Q: What is the target, and where is its site?

A: It is a STAS domain-containing protein from Nisaea, possibly just one domain of it. The site is a mostly helical surface with hydrophobic patches among polar and charged residues. All structures and binding effects here are computed predictions rather than measurements.

Q: The target's sequence is: MTGHMLNIEIVDGILRIEVAGSLDAETAFHLDQQINARYPDATEGIVLNLNHTEFMDSAGVGFVVRLRERAKRASNSFEIIRVGGQPRRLLEQIGGISILELKGNEGDIANA

The starting binder, a nanobody numbered sequentially along its chain, is: EVQLVESGGGLVQAGGSLRLSCVASGITLEDSINAWYRQPPGNERDWVATILDDFTFYADSVKGRFTVSRDNAKNTLYLQMNSLEPEDTATYYCWDASHDIWGQGTLVTVSS

Co-folded model of the target and the binder:
Amino acid sequence: MTGHMLNIEIVDGILRIEVAGSLDAETAFHLDQQINARYPDATEGIVLNLNHTEFMDSAGVGFVVRLRERAKRASNSFEIIRVGGQPRRLLEQIGGISILELKGNEGDIANA
Amino acid sequence: EVQLVESGGGLVQAGGSLRLSCVASGITLEDSINAWYRQPPGNERDWVATILDDFTFYADSVKGRFTVSRDNAKNTLYLQMNSLEPEDTATYYCWDASHDIWGQGTLVTVSS
């Protein structure tokens, strides 16, 4: 599962990242390259939108955790939005509710 | 063959310490995400700690008392458990995210 589309932009100092399709080793490599080029402009925080992320493997999980830790060390905000399905289950398996402060709500029950 | 084997469990008095080991064979732990879980008698498996690269994460119930580490040269995951309490009594399992495999578990019993 290697299909993906990436959107990265800065809005009001927030680095906004969207990954559609798979978040895996290949996607993470491309994201790291693009983020490193743009990160000096991310003065307020990071928002990772996983609304259209259909698959995630352990390399993708590693990317998410490392990105959050990078934001934390810079005293920037970090938020994952609209995560559900298989990616959410995998993130929860690494302790992601605690580590990443994953938000649960009744709206995500449609995915359960 | 691919497996994870835990060891180091046993009976210990409250306030004591134990060091658990998880030796991997057939896979390499380096660059993977590894976690410790525990299953108290009659209960579900609970997340304890996760290690990824140089990052370590802990469940609130064990923070400050447990330390997860990994020796890549020995392909071994460790859990140092200090200030043990009776509530820490459980079978402890290691897990590798890249291959989604678990060890068979090692029993820790903490007596008052």
């Amino acid at each position: 599962m290697t299909g993906h589309m990436l959107n990265i932009e800065i809005v009001d100092g927030i680095l906004r990242i969207e990954v559609a399709g798979s978040l895996d080793a290949e996607t993470a490599f491309h994201l790291d390259q693009q983020i490193n080029a743009r990160y000096p402009d991310a003065t307020e925080g990071i928002v990772l939108n996983l609304n259209h992320t259909e698959f995630m493997d352990s390399a993708g999980v590693g990317f998410v955790v490392r990105l959050r830790e990078r934001a934390k060390r810079a005293s920037n905000s970090f938020e994952i939005i609209r995560v559900g399905g298989q990616p959410r289950r995998l993130l929860e398996q690494i302790g992601g509710i605690s580590i990443l402060e994953l938000k649960g709500n009744e709206g995500d029950i449609a995915n359960a | 063959e691919v497996q994870l084997v835990e060891s180091g469990g046993g009976l210990v008095q409250a306030g004591g310490s134990l060091r658990l080991s998880c030796v991997a064979s057939g896979i390499t732990l380096e660059d993977s995400i590894n976690a410790w879980y525990r299953q108290p008698p009659g209960n579900e498996r609970d997340w304890v700690a996760t290690i990824l690269d140089d990052f370590t994460f802990y469940a609130d119930s064990v923070k400050g008392r447990f330390t997860v580490s990994r020796d890549n040269a020995k392909n071994t995951l460790y859990l140092q458990m200090n200030s043990l309490e009776p509530e820490d009594t459980a079978t402890y399992y290691c897990w590798d995210a890249s291959h989604d495999i678990w060890g068979q578990g090692t029993l820790v019993t903490v007596s008052s």

What happens with p.Ile33Glu, p.Phe55Gln and p.Phe57His in the binder?

A: Ile33, in CDR1, packs against target Val61 and Ile94. In CDR2, Phe55 meets target Arg66, Glu69 and Arg73, while Phe57 meets Val65, Glu69 and Ile99. The variant ranks far lower, with no reliable pose. Making these hydrophobic residues polar probably spoils the packing, though no single change can be blamed.

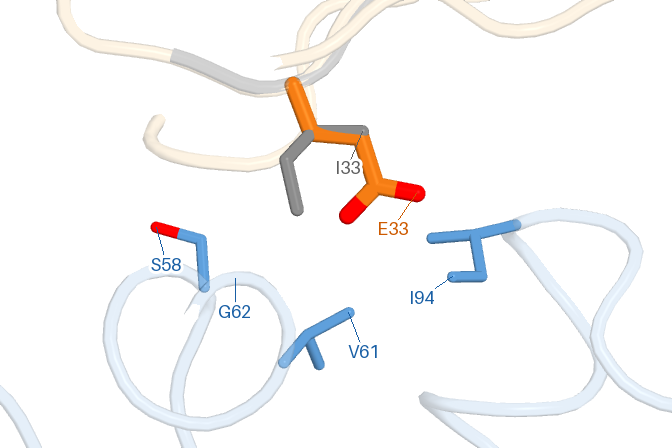
Binder p.Ile33Glu on the earlier pose near target Val61 and Ile94, with the old side chain gray, the new orange and target residues blue. The close-ups each come from a single predicted structure, whose polar contacts are dashed; the text follows the consensus of the predictions, so the two can differ.

Q: What about p.Ile33Tyr?

A: This replaces the same residue beside target Val61 and Ile94. Predicted binding is much weaker, and the placement is uncertain. Tyrosine may be too bulky here.

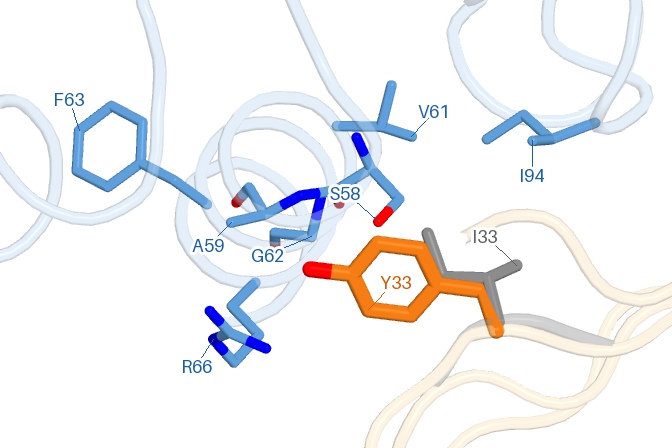
Binder p.Ile33Tyr on the earlier pose near target Val61, Gly62 and Ile94.

Q: And p.Leu52Thr, p.Asp53Gln and p.Ser98Ala?

A: In CDR2, Leu52 rests on target Gly62 and Val65, and Asp53 forms a salt bridge with Arg66. Ser98, in CDR3, hydrogen-bonds to target Ser58. Together the changes are predicted to diminish binding. Thr52 only grazes target Val61, Gln53 grazes Ser58, and Ala98 has no lasting partner. Lost packing and charge pairing may both contribute.

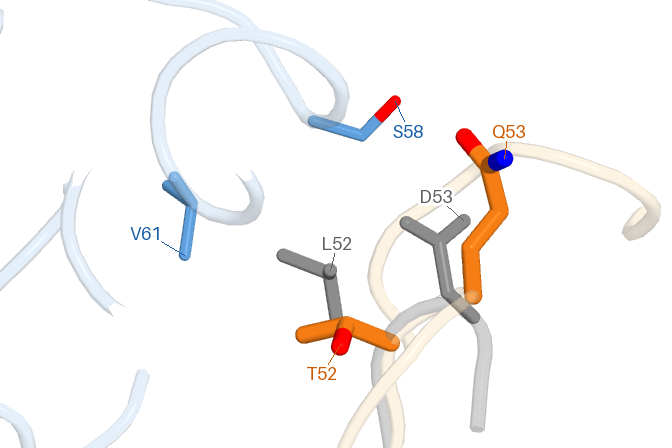
Binder p.Leu52Thr and p.Asp53Gln near target Ser58 and Val61, with the old binder on the new pose.

Q: How do p.Thr50Ile, p.Phe57Trp and p.Ser98Glu fare?

A: Thr50, in CDR2, hydrogen-bonds to the target's Ile94 backbone. Phe57 lies against target Val65, Glu69 and Ile99, and Ser98 bonds to Ser58. The variant ranks far lower and lacks a dependable pose. Isoleucine cannot make threonine's side-chain hydrogen bond, and the other replacements add bulk; any could matter.

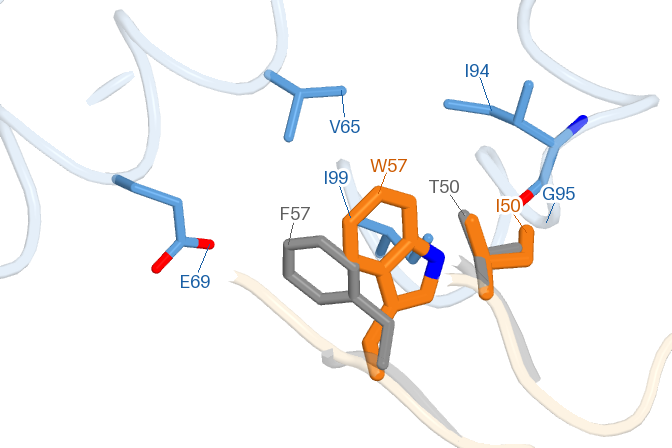
Binder p.Phe57Trp and p.Thr50Ile on the earlier pose near target Val65, Ile94 and Ile99.

Q: What does p.Asp100Thr do?

A: Asp100, in CDR3, brushes target Gln93. Predicted binding is about the same, so the starting design remains the incumbent, the best so far. Threonine makes equally little contact, suggesting a peripheral position.

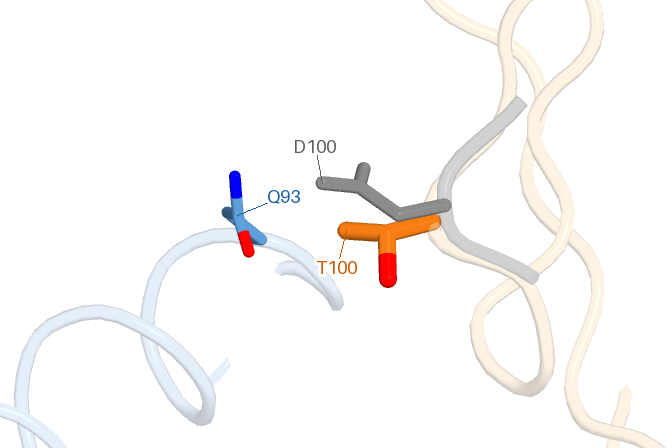
Binder p.Asp100Thr beside target Gln93.

Q: What about p.Asp31Gly, p.Asp53Glu and p.Ala97Ser?

A: Asp31, in CDR1, has no steady partner. Asp53 pairs with target Arg66, and Ala97, in CDR3, skims Ser58. This variant ranks higher and becomes the incumbent. Gly31's backbone hydrogen-bonds to target Ser58, Glu53 keeps the salt bridge, and Ser97 makes no stable contact, while binder Ser98 loses its bond. Glycine's flexibility or glutamate's reach may help, but neither is isolated.

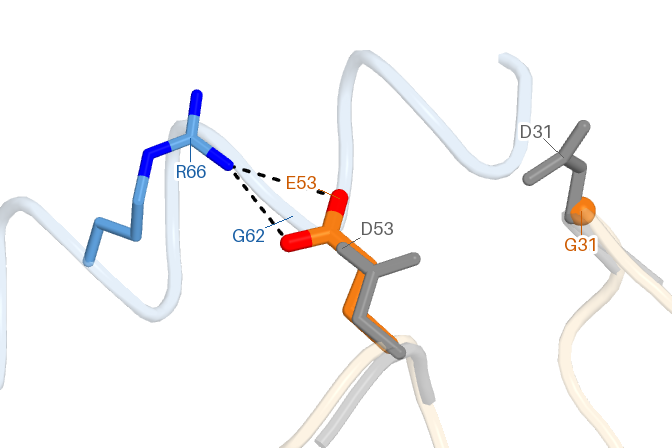
Binder p.Asp53Glu and p.Asp31Gly near target Gly62 and Arg66, with the old binder on the new pose.

Q: And p.Leu52Val?

A: Leu52 now covers target Val61, Gly62 and Val65. The change is predicted to boost binding and is carried forward. Val52 packs only on target Val61, but binder Thr50 gains packing against Ile94. A smaller residue that stays hydrophobic, unlike the earlier threonine, may let its neighbors settle closer.

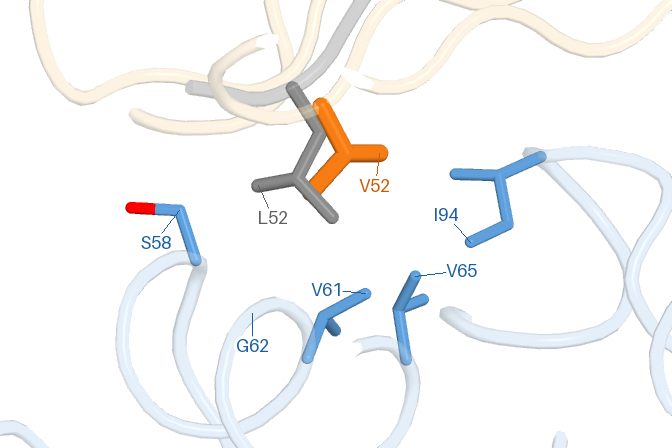
Binder p.Leu52Val near target Val61, Gly62, Val65 and Ile94.

Q: What happens with p.Phe55Leu?

A: Phe55 spans target Val65, Arg66 and Glu69. Predicted binding is far weaker, with no trustworthy pose. Leucine probably cannot cover this stretch of helix as a flat ring does.

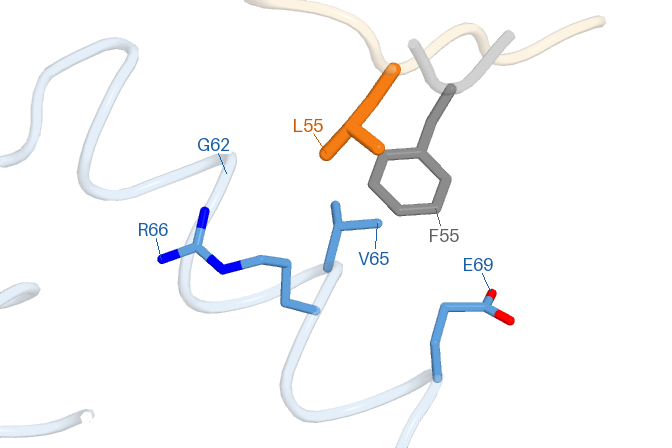
Binder p.Phe55Leu near target Val65, Arg66 and Glu69.

Q: How does p.Ile33Phe fare?

A: Ile33 contacts target Ser58, Val61 and Ile94. The variant ranks much lower. Phe33 also reaches target Leu90, but the hydrogen bonds from binder Gly31 to Ser58 and from framework Trp47 to the Ile94 backbone disappear. So does the packing of CDR3's Trp95 on target Ile94. The ring seems to displace its neighbors.

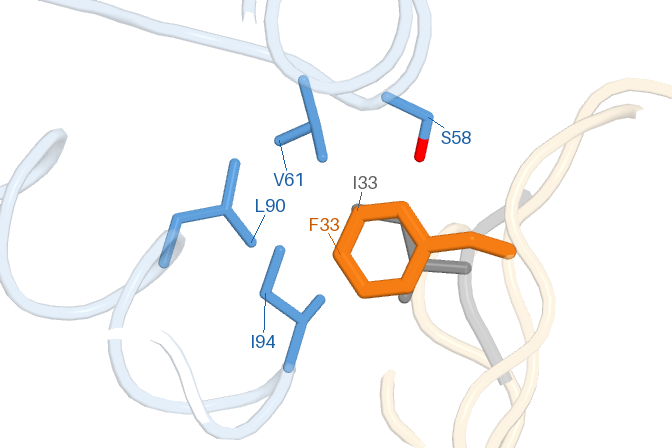
Binder p.Ile33Phe among target Ser58, Val61, Leu90 and Ile94.

Q: And p.Ile33Val?

A: The incumbent still has isoleucine against target Ser58, Val61 and Ile94. This change is predicted to improve binding and is kept. Val33 retains those partners, binder Val52 gains Val65, and Phe57 gains Arg68 and Leu100. Gly31 loses its hydrogen bond and Phe55 leaves target Arg66. Given the aromatic variants, this space likely suits a compact hydrophobic residue.

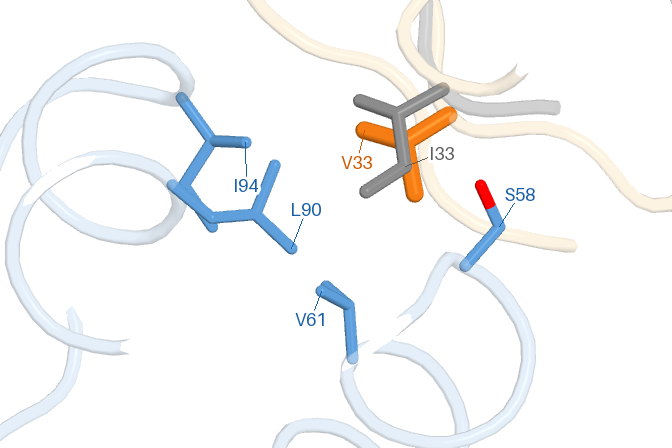
Binder p.Ile33Val among target Ser58, Val61, Leu90 and Ile94.

Q: What about p.Ser32Ala, p.Phe57Leu and p.Trp95Asn?

A: Ser32, in CDR1, grazes target Ser58. Phe57 packs against target Val65, Arg68, Ile99 and Leu100, and Trp95 against Gln93 and Ile94. The combination is predicted to impair binding severely, leaving the pose unresolved. Losing aromatic surface is a plausible cause, though the effects cannot be separated.

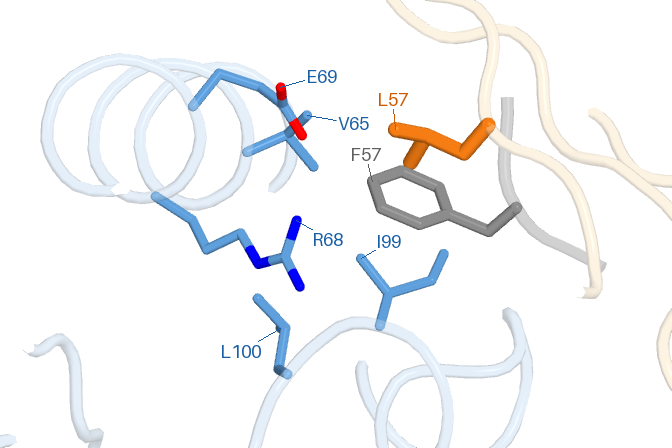
Binder p.Phe57Leu near target Val65, Arg68, Ile99 and Leu100.

Q: What does p.Thr50Tyr do?

A: Thr50 both packs on target Ile94 and bonds to its backbone. The variant ranks far lower, without a convincing pose. Tyrosine's hydroxyl sits on a long ring, which probably cannot fit or reproduce that close bond.

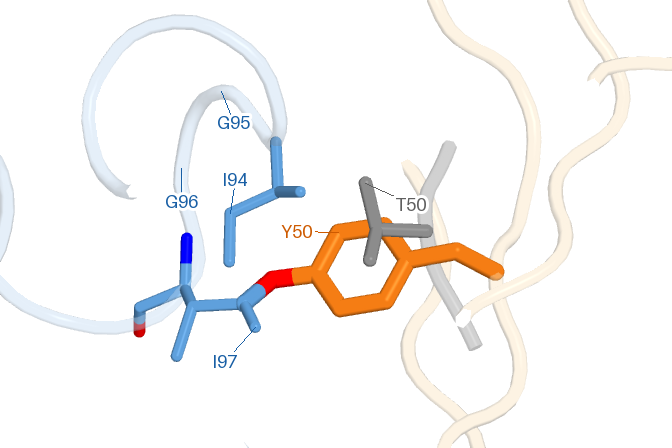
Binder p.Thr50Tyr near target Ile94, Gly95, Gly96 and Ile97.

Q: And p.Gly31Thr, p.Phe57Thr and p.Ser98Arg?

A: Gly31 now only brushes target Ser58, Ser98 hydrogen-bonds to it, and Phe57 covers Val65, Arg68, Ile99 and Leu100. Predicted binding is much weaker. Thr31 has no steady partner, Arg98 merely skims target Ser58, and Thr57 keeps only Ile99. Binder Ser97 also loses a bond it had acquired to Ser58. The missing ring may contribute, but it is not tested alone.

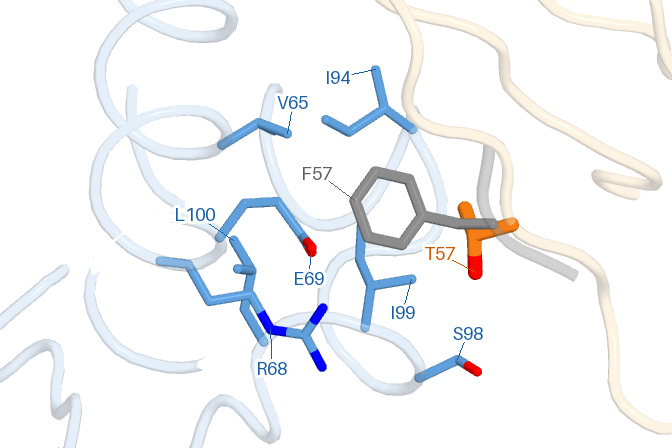
Binder p.Phe57Thr near target Val65, Arg68, Ile99 and Leu100.

Q: How does p.Ser98Thr fare?

A: Ser98 hydrogen-bonds to target Ser58. The variant ranks about level with the incumbent and is not kept. Threonine's hydroxyl preserves the bond, and its extra methyl appears tolerated.

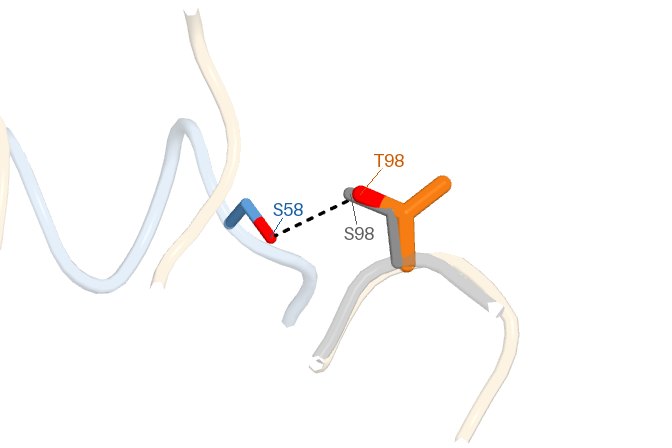
Binder p.Ser98Thr beside target Ser58.

Q: What about p.Phe55Leu in the present incumbent?

A: Here Phe55 lies on target Val65 and Glu69. The change is predicted to diminish binding greatly. Leu55 retains only Val65, and binder Phe57 loses target Arg68 and Leu100. The ring may both cover the helix and brace its neighbor.

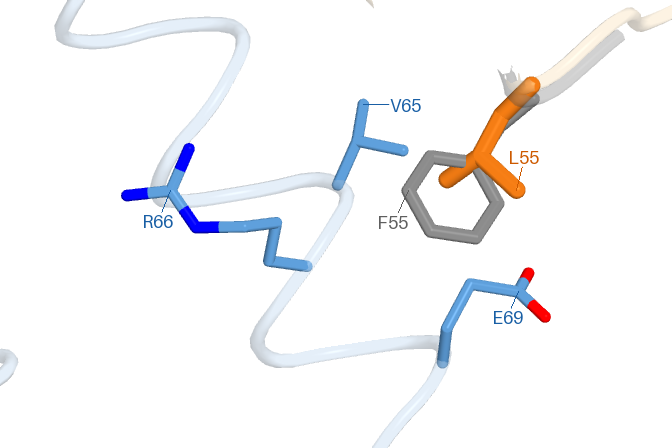
Binder p.Phe55Leu beside target Val65, Arg66 and Glu69.

Q: And p.Ser98Gly?

A: This removes the hydroxyl that bonds to target Ser58. Predicted binding is essentially unchanged, and the incumbent stays. Glycine hardly contacts Ser58, so that bond seems dispensable.

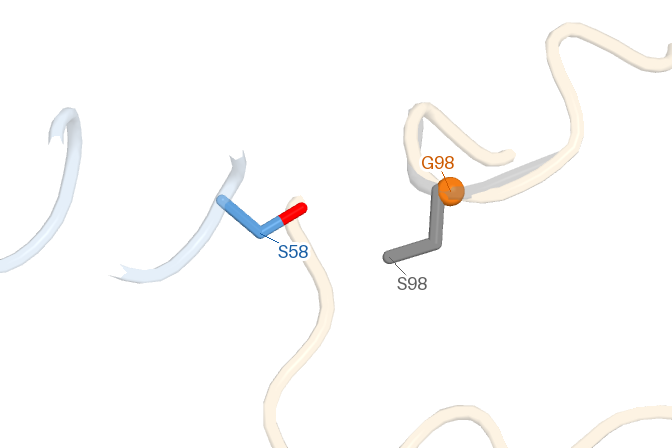
Binder p.Ser98Gly beside target Ser58.

Q: Which design is best overall?

A: The one carrying p.Asp31Gly, p.Ile33Val, p.Leu52Val, p.Asp53Glu and p.Ala97Ser. It ranks far higher than the start, and its interface is confidently predicted.

Its sequence is: EVQLVESGGGLVQAGGSLRLSCVASGITLEGSVNAWYRQPPGNERDWVATIVEDFTFYADSVKGRFTVSRDNAKNTLYLQMNSLEPEDTATYYCWDSSHDIWGQGTLVTVSS

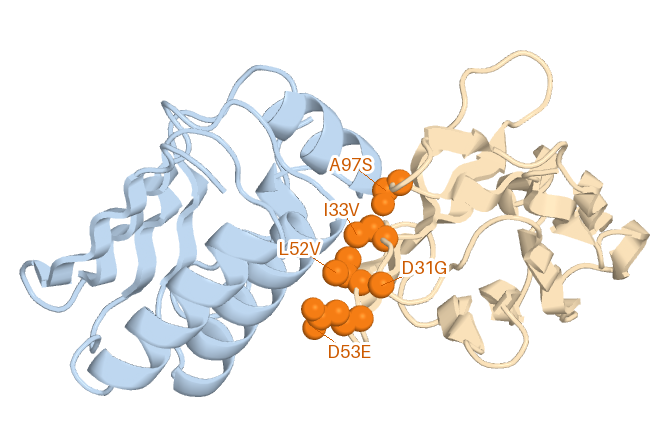
The final complex, with the target pale blue, the binder pale orange and side chains that differ from the start as orange spheres.

Q: What does this target want from a binder?

A: The predictions favor compact hydrophobic residues at binder positions 33 and 52, with valines meeting target Val61, Val65 and Ile94. They favor phenylalanine at 55, over target Val65 and Glu69. Phe57, against target Val65, Arg68, Ile99 and Leu100, and an acidic residue at 53, facing Arg66, also appear useful, though neither is changed alone.

Binder Thr50 and Trp47 hold the target's Ile94 backbone, framework Tyr37 bonds to the Gln93 backbone, and Trp95 packs over those residues. Of these, only position 50 is tested singly, and it favors the small hydroxyl-bearing threonine. Binder position 98 tolerates serine, threonine or glycine, and position 100 accepts threonine. The predictions argue against aromatic bulk at 33, tyrosine at 50 and leucine at 55.